User: A lone arginine sits among the leucines at this site on large ribosomal subunit protein uL10 from Alphaproteobacteria. What does such a surface want from a 63-residue minibinder?

Target: MNRAEKREFVTWLNKIFQESGSVVVAHYSGLTVSQMSDLRSKIGEAGGAVKVAKNTLAKIALQGTKSESMANLFTGQTLIAYSEDPIVAPKVAVDFAKANDKLVILGGSMGAVSLSVDAVKSLASLPSLNELRAKLVGMISTPATRVAQVIKAPAGQVARVIGAYAQKGEAA

Starting binder: DERVRRRIRQLERELRRTIAYMVVGQTRMKEEGPSEDLRERLRDLARRLNRIERALRRARRRL

Predicted starting complex, target first:
Amino acid sequence: MNRAEKREFVTWLNKIFQESGSVVVAHYSGLTVSQMSDLRSKIGEAGGAVKVAKNTLAKIALQGTKSESMANLFTGQTLIAYSEDPIVAPKVAVDFAKANDKLVILGGSMGAVSLSVDAVKSLASLPSLNELRAKLVGMISTPATRVAQVIKAPAGQVARVIGAYAQKGEAA
Amino acid sequence: DERVRRRIRQLERELRRTIAYMVVGQTRMKEEGPSEDLRERLRDLARRLNRIERALRRARRRL
């Protein structure tokens, strides 16, 4: 990659860090080409993308952004999973890592908020945008019943957040 | 009609983002321990969630 191509890539990657709803950083050492293609396909179907970038270029692209704290995550063989929907990239990455221990999640960002590994996993347990739309339509029709249904799809942090919401709606 | 559908999609995106921030805030509370700042942020997010749900209910009645 020549200097002009590196500048274009850094500019593009800077835009990704600024505009994505979430970004997940993971080690991919040991993944085969077939497994990487599978990951790219799965995240693409959900509305996100995967990119492998040289760590030095990723660190340059992070400078001056709200996600600058992620720079420390870029060591070793890293990839970036990103999506406009803050849940998509975490969900696909976590689900893939459960099936394949060669993908190791390091953390990420959601706007200016730094994401720990546990935060990425907590986001992964939330419904996708399409699933959430379906549940929200039902919630409007029968709020108490539909909120309970959303709560029944838990990770610990999600259950507490939804529970606080449901208690407030029911008390009214 | 198309304006109402766009408004609904916007509200759904805002709702999803609000829920995501609540989940991350809860995770930080577990990692760093409770603080009044974190508790107030979570209360603000919960109030925002309620406003978005009410706005969604109103917008969907127009369809």

Model: All structures and binding effects here are computed predictions, not experimental results. Each mutant is built on the incumbent, the best design so far, and compared with it. Residues we discuss numbered up to 63 are the binder's; higher ones are the target's.

User: Arg16, on the first helix, touches Ile87 and Leu129 and forms a salt bridge with Asp85. Should we expect R16M to improve the binder?

Model: Yes, improvement is expected, and R16M is kept. The binder shifts, Met16 lies against Leu129 and Leu132, and Arg9 gains a backbone hydrogen bond with Arg133. Nonpolar contact with these leucines seems worth more than the salt bridge.

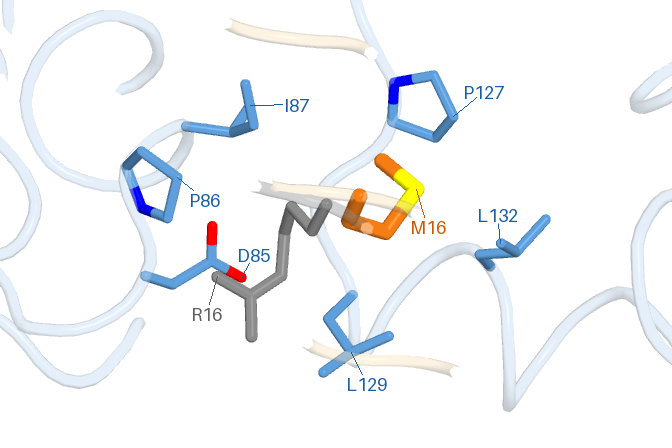
R16M, old side chain gray and new orange, with target residues including Asp85, Leu129 and Leu132 in blue. In every panel, a dashed line is a polar contact in that particular model; only those that persist from model to model count as bonds in the text.

User: Met16 touches those leucines, while Tyr21 meets Met110 and Val113 and hydrogen-bonds to Met110's backbone. Is the target bound less tightly after M16V and Y21W?

Model: No, tighter binding is predicted, and both carry forward. Val16 contacts Pro86 and Leu129, and Trp21 covers Met110, Gly111 and Val113. The broader ring may offset the lost hydrogen bond, though neither mutation can be credited alone.

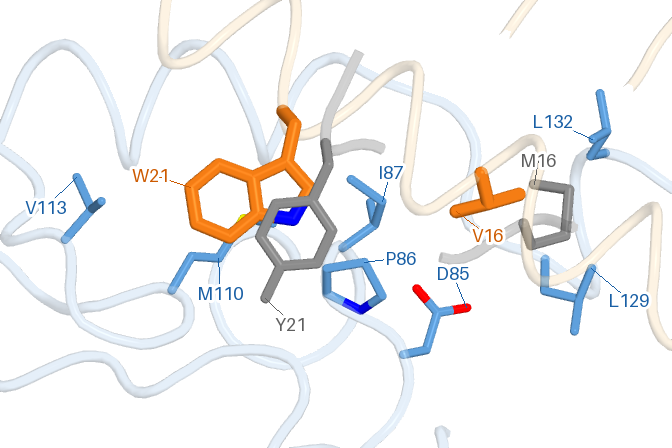
M16V and Y21W near target Pro86, Met110, Val113 and Leu129.

User: Arg28 rests on Val113, and Glu53, on the second helix, on Ala164. With R28Y and E53F, does the binder hold on differently?

Model: Yes, its predicted hold weakens. Tyr28 adds a hydrogen bond to Ser114's backbone and Phe53 reaches Met139 and Val147, but the binder moves and Arg9 loses its bond to Arg133. The rearrangement may cost more than it gains.

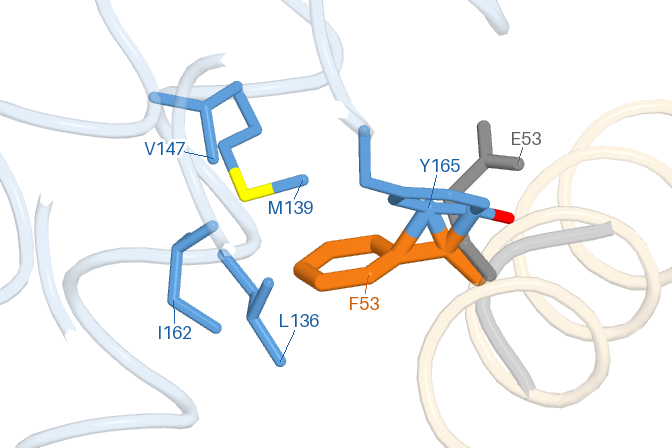
E53F near target Met139 and Val147, with the old binder overlaid on the new pose.

User: Glu31 hydrogen-bonds to Ser116 but sits near the similarly charged Asp118. Does E31Y retain less affinity than the incumbent?

Model: Yes, it is predicted to retain less. Tyr31 leans on Asp118 without bonding to Ser116, suggesting that the bond matters more than relieving the repulsion.

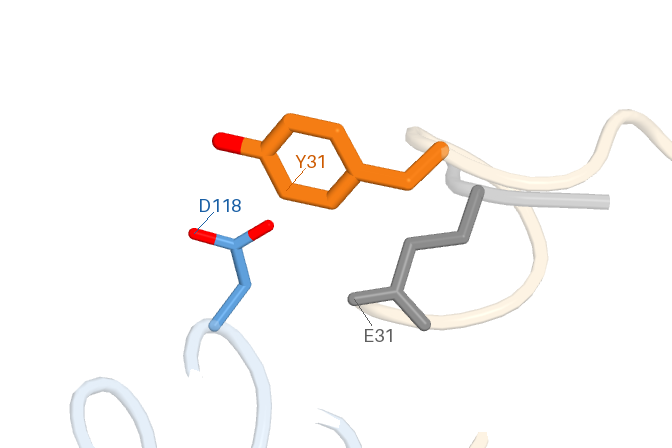
E31Y beside target Asp118, with the old binder overlaid on the new pose.

User: Trp21 spans Met110, Gly111 and Val113. Rate W21F: helps, hurts, or neutral?

Model: Neutral, as modelled, so Trp21 stays. Phenylalanine still reaches Met110 and Val113, so a smaller aromatic ring apparently suffices.

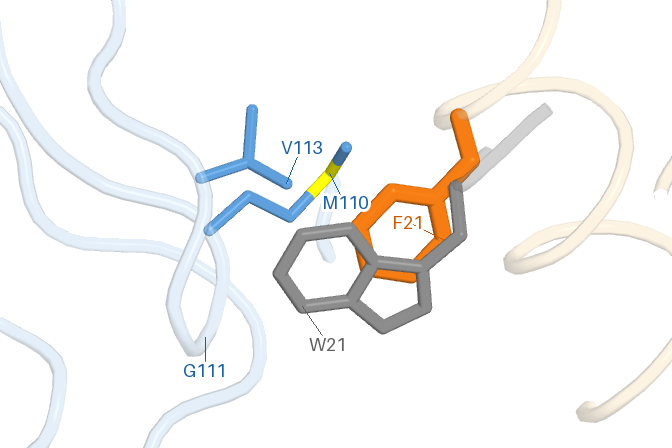
W21F with target Met110, Gly111 and Val113.

User: Ile19 contacts Leu126 and Ile151, and Gln26 grazes Pro154. Would ordering I19M with Q26V give me a better binder?

Model: No, expect an equivalent one. Met19 only brushes Leu126 and Pro127, while Val26 settles against Ala155 and Val158. A loss and a gain may cancel.

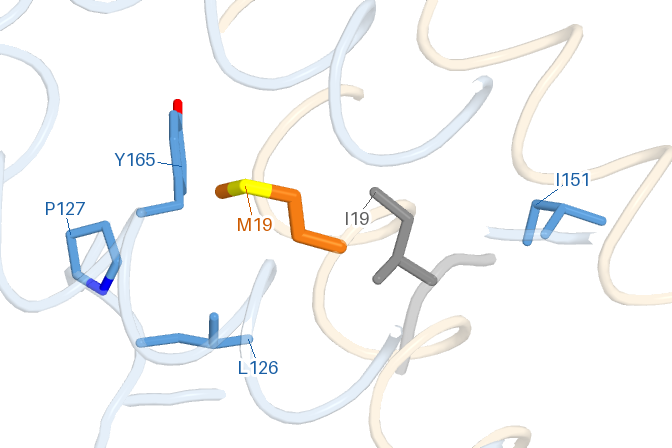
I19M near target Leu126, Pro127 and Ile151.

User: Asn50 has no lasting target contact. Should we expect N50Y to improve things?

Model: No, expect no meaningful change. Although the binder shifts, the tyrosine finds no stable partner either, which probably explains why it adds nothing.

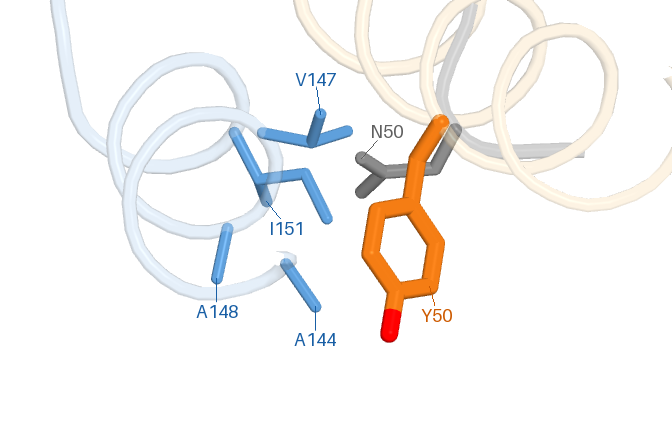
N50Y near target Val147 and Ile151, with the old binder overlaid on the new pose.

User: Val23 sits against Ser122 and Leu126, and Arg60 against Tyr165 and Lys168. Is the target bound less tightly after V23A and R60W?

Model: No, more tightly by prediction, and this mutant becomes the incumbent. Ala23 only skims its neighbours, Trp60 lies on Leu136 and Val147, and Leu15 and Met29 gain contacts. Tryptophan plausibly suits that nonpolar patch while alanine leaves room to resettle, but their contributions are not separated.

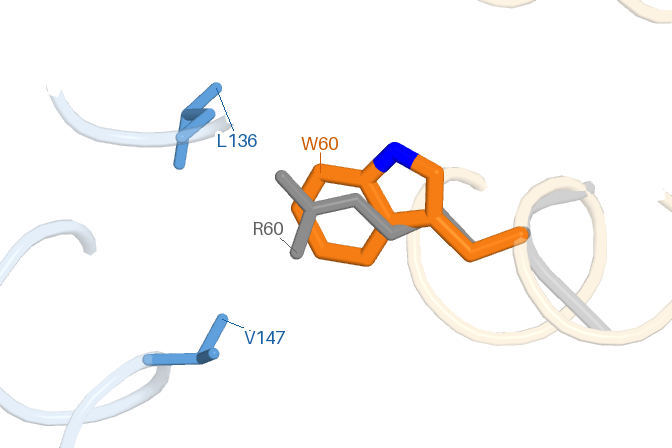
R60W with target Leu136 and Val147, the old binder overlaid on the new pose.

User: Lys30 makes no consistent contact. Does K30R change the binder's hold?

Model: Not really; the computed hold is as before. Arg30 also stays unengaged and keeps the positive charge, so the target probably sees little difference.

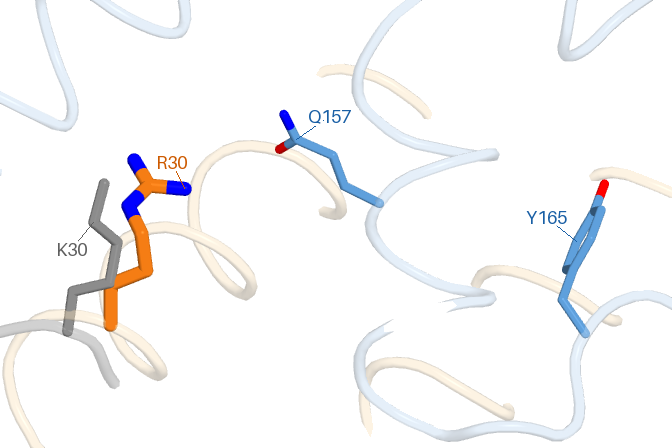
K30R with target Gln157 and Tyr165.

User: Val16 now touches Pro86, Leu129 and Leu132, and Leu42 touches Ile162. Does the mutant with V16I and L42Y retain less affinity?

Model: No, predicted affinity is about the same. Ile16 meets Ile87 and Leu132, and Tyr42 reaches Val158 as well as Ile162. This looks like an even trade of nonpolar contacts.

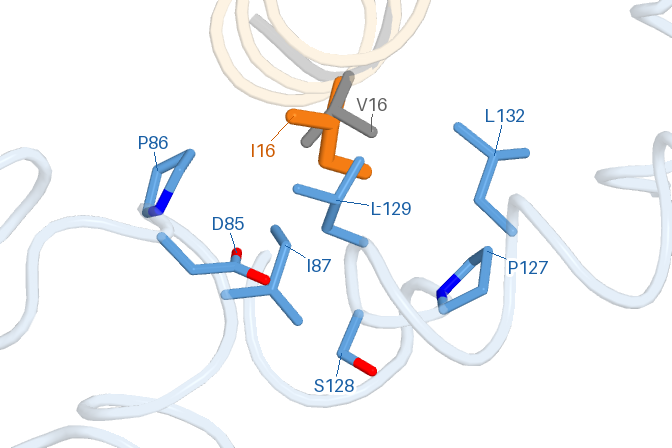
V16I among target Pro86, Ile87, Leu129 and Leu132.

User: Glu12 forms a salt bridge with Arg133 and touches Leu136; Leu42 still meets Ile162. Does E12V with L42F help, hurt, or neither?

Model: Neither, by prediction. Val12 moves to Leu129 and Leu132, Phe42 keeps Ile162, and the second helix gains contacts with Ile151 and Lys152. These may compensate for the salt bridge.

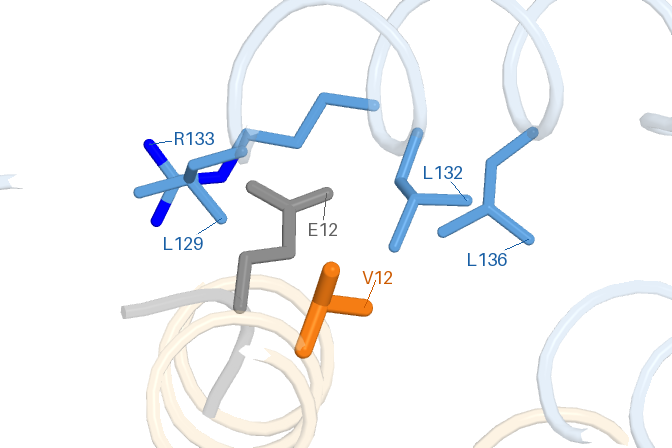
E12V near target Leu129, Leu132, Arg133 and Leu136.

User: Lys30 remains unengaged, and Glu53 just brushes Ile151 and Lys152. Would ordering K30A with E53K get me a better binder?

Model: No, an equivalent one is predicted. Ala30 finds no partner, and Lys53 rests on Ile151. Charge seems to matter little at these peripheral positions.

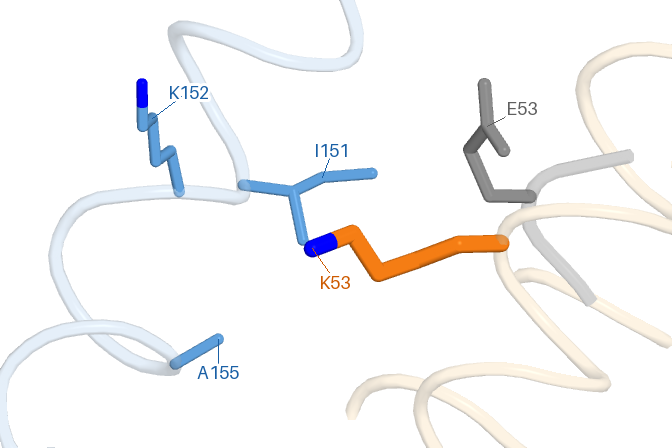
E53K beside target Ile151, Lys152 and Ala155.

User: Arg57 hardly reaches Ala144. Should R57A bring an improvement?

Model: No, expect essentially no change. Alanine loses that faint contact, which presumably contributes little.

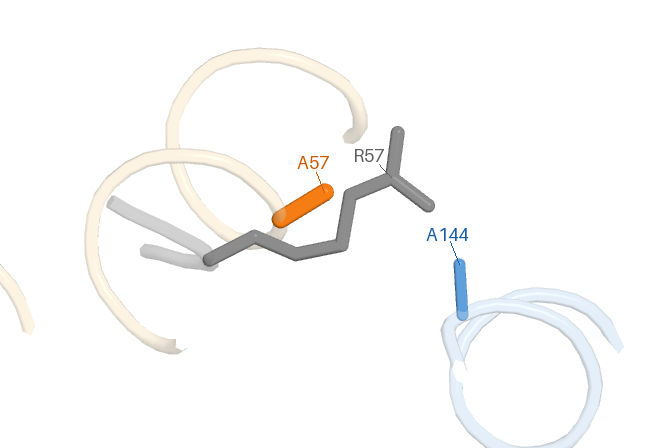
R57A near target Ala144.

User: Trp21 lies on Met110 and Val113, and Val24 on Leu115 and Leu123. Is binding looser after W21L and V24Y?

Model: Yes, it is predicted to be far looser. No reliable bound arrangement emerges, so contacts cannot explain it. Tyrosine may crowd valine's space, or leucine may poorly replace an aromatic ring.

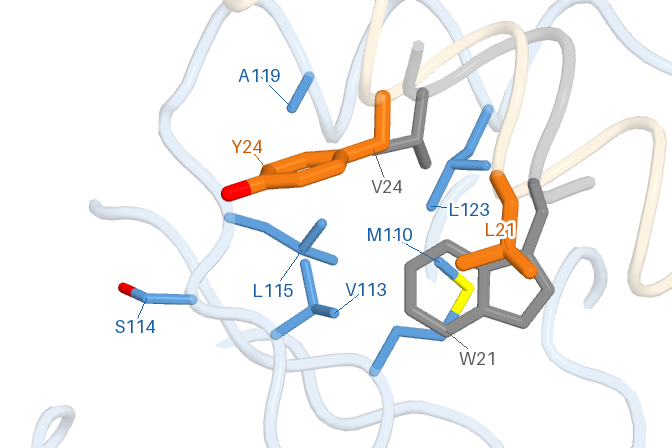
W21L and V24Y near target Met110, Val113, Leu115 and Leu123.

User: Val16 contacts Pro86, Leu129 and Leu132, while Ala23 skims Ser122 and Leu126. Do V16I and A23V alter the hold?

Model: Yes, the modelled hold weakens. Ile16 keeps only the leucines, and Val23 presses on Ser122, Leu123, Leu126 and Pro154. The binder shifts, parting Met29 from Tyr165 and Leu42 from Ile162. Since V16I is tolerated alongside L42Y, bulk at 23 is the likelier cause.

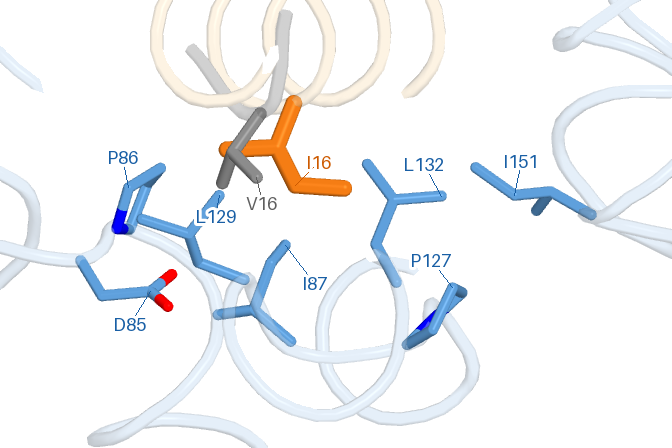
V16I near target Pro86, Leu129 and Leu132.

User: Ala20 nestles against Pro86 and Met110, and Arg39 grazes Tyr165. Does the mutant with A20I and R39A retain less affinity?

Model: Yes, far less is predicted, with no dependable pose from which to read contacts. Isoleucine may not fit alanine's space, though R39A could contribute.

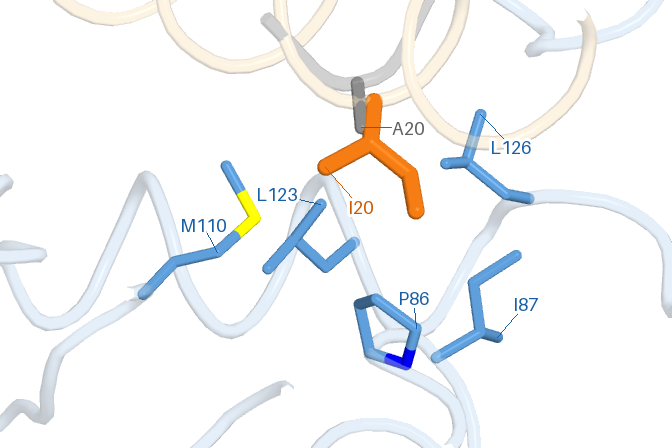
A20I among target Pro86, Ile87, Met110 and Leu123.

User: Which design is best overall?

Model: The one carrying R16V (by way of methionine), Y21W, V23A and R60W, which is predicted to bind far better than the start.

Final binder: DERVRRRIRQLERELVRTIAWMAVGQTRMKEEGPSEDLRERLRDLARRLNRIERALRRAWRRL

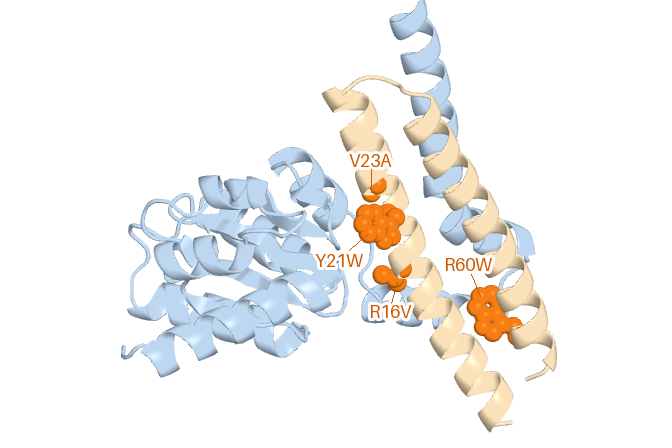
The final complex, target pale blue and binder pale orange, with side chains changed from the start as orange spheres.

User: So what does this target want?

Model: The predictions favor a largely nonpolar face on the first helix: a medium hydrophobic side chain at 16 against Leu129 and Leu132, an aromatic ring at 21 over Met110 and Val113, Ile19 on Leu126, and compact Val24 against Leu115 and Leu123. They also favor small Ala23 paired with Trp60, which covers Leu136 and Val147 from the second helix.

Among polar contacts, Glu31's hydrogen bond to Ser116 looks worth keeping, while Glu12's salt bridge to Arg133 appears replaceable. The mutations at 30, 50 and 57 bring no predicted gain. Avoid pairing Tyr28 with Phe53, and be wary of added bulk at 23 and especially at 20 and 24, bearing in mind that those warnings come from double mutants.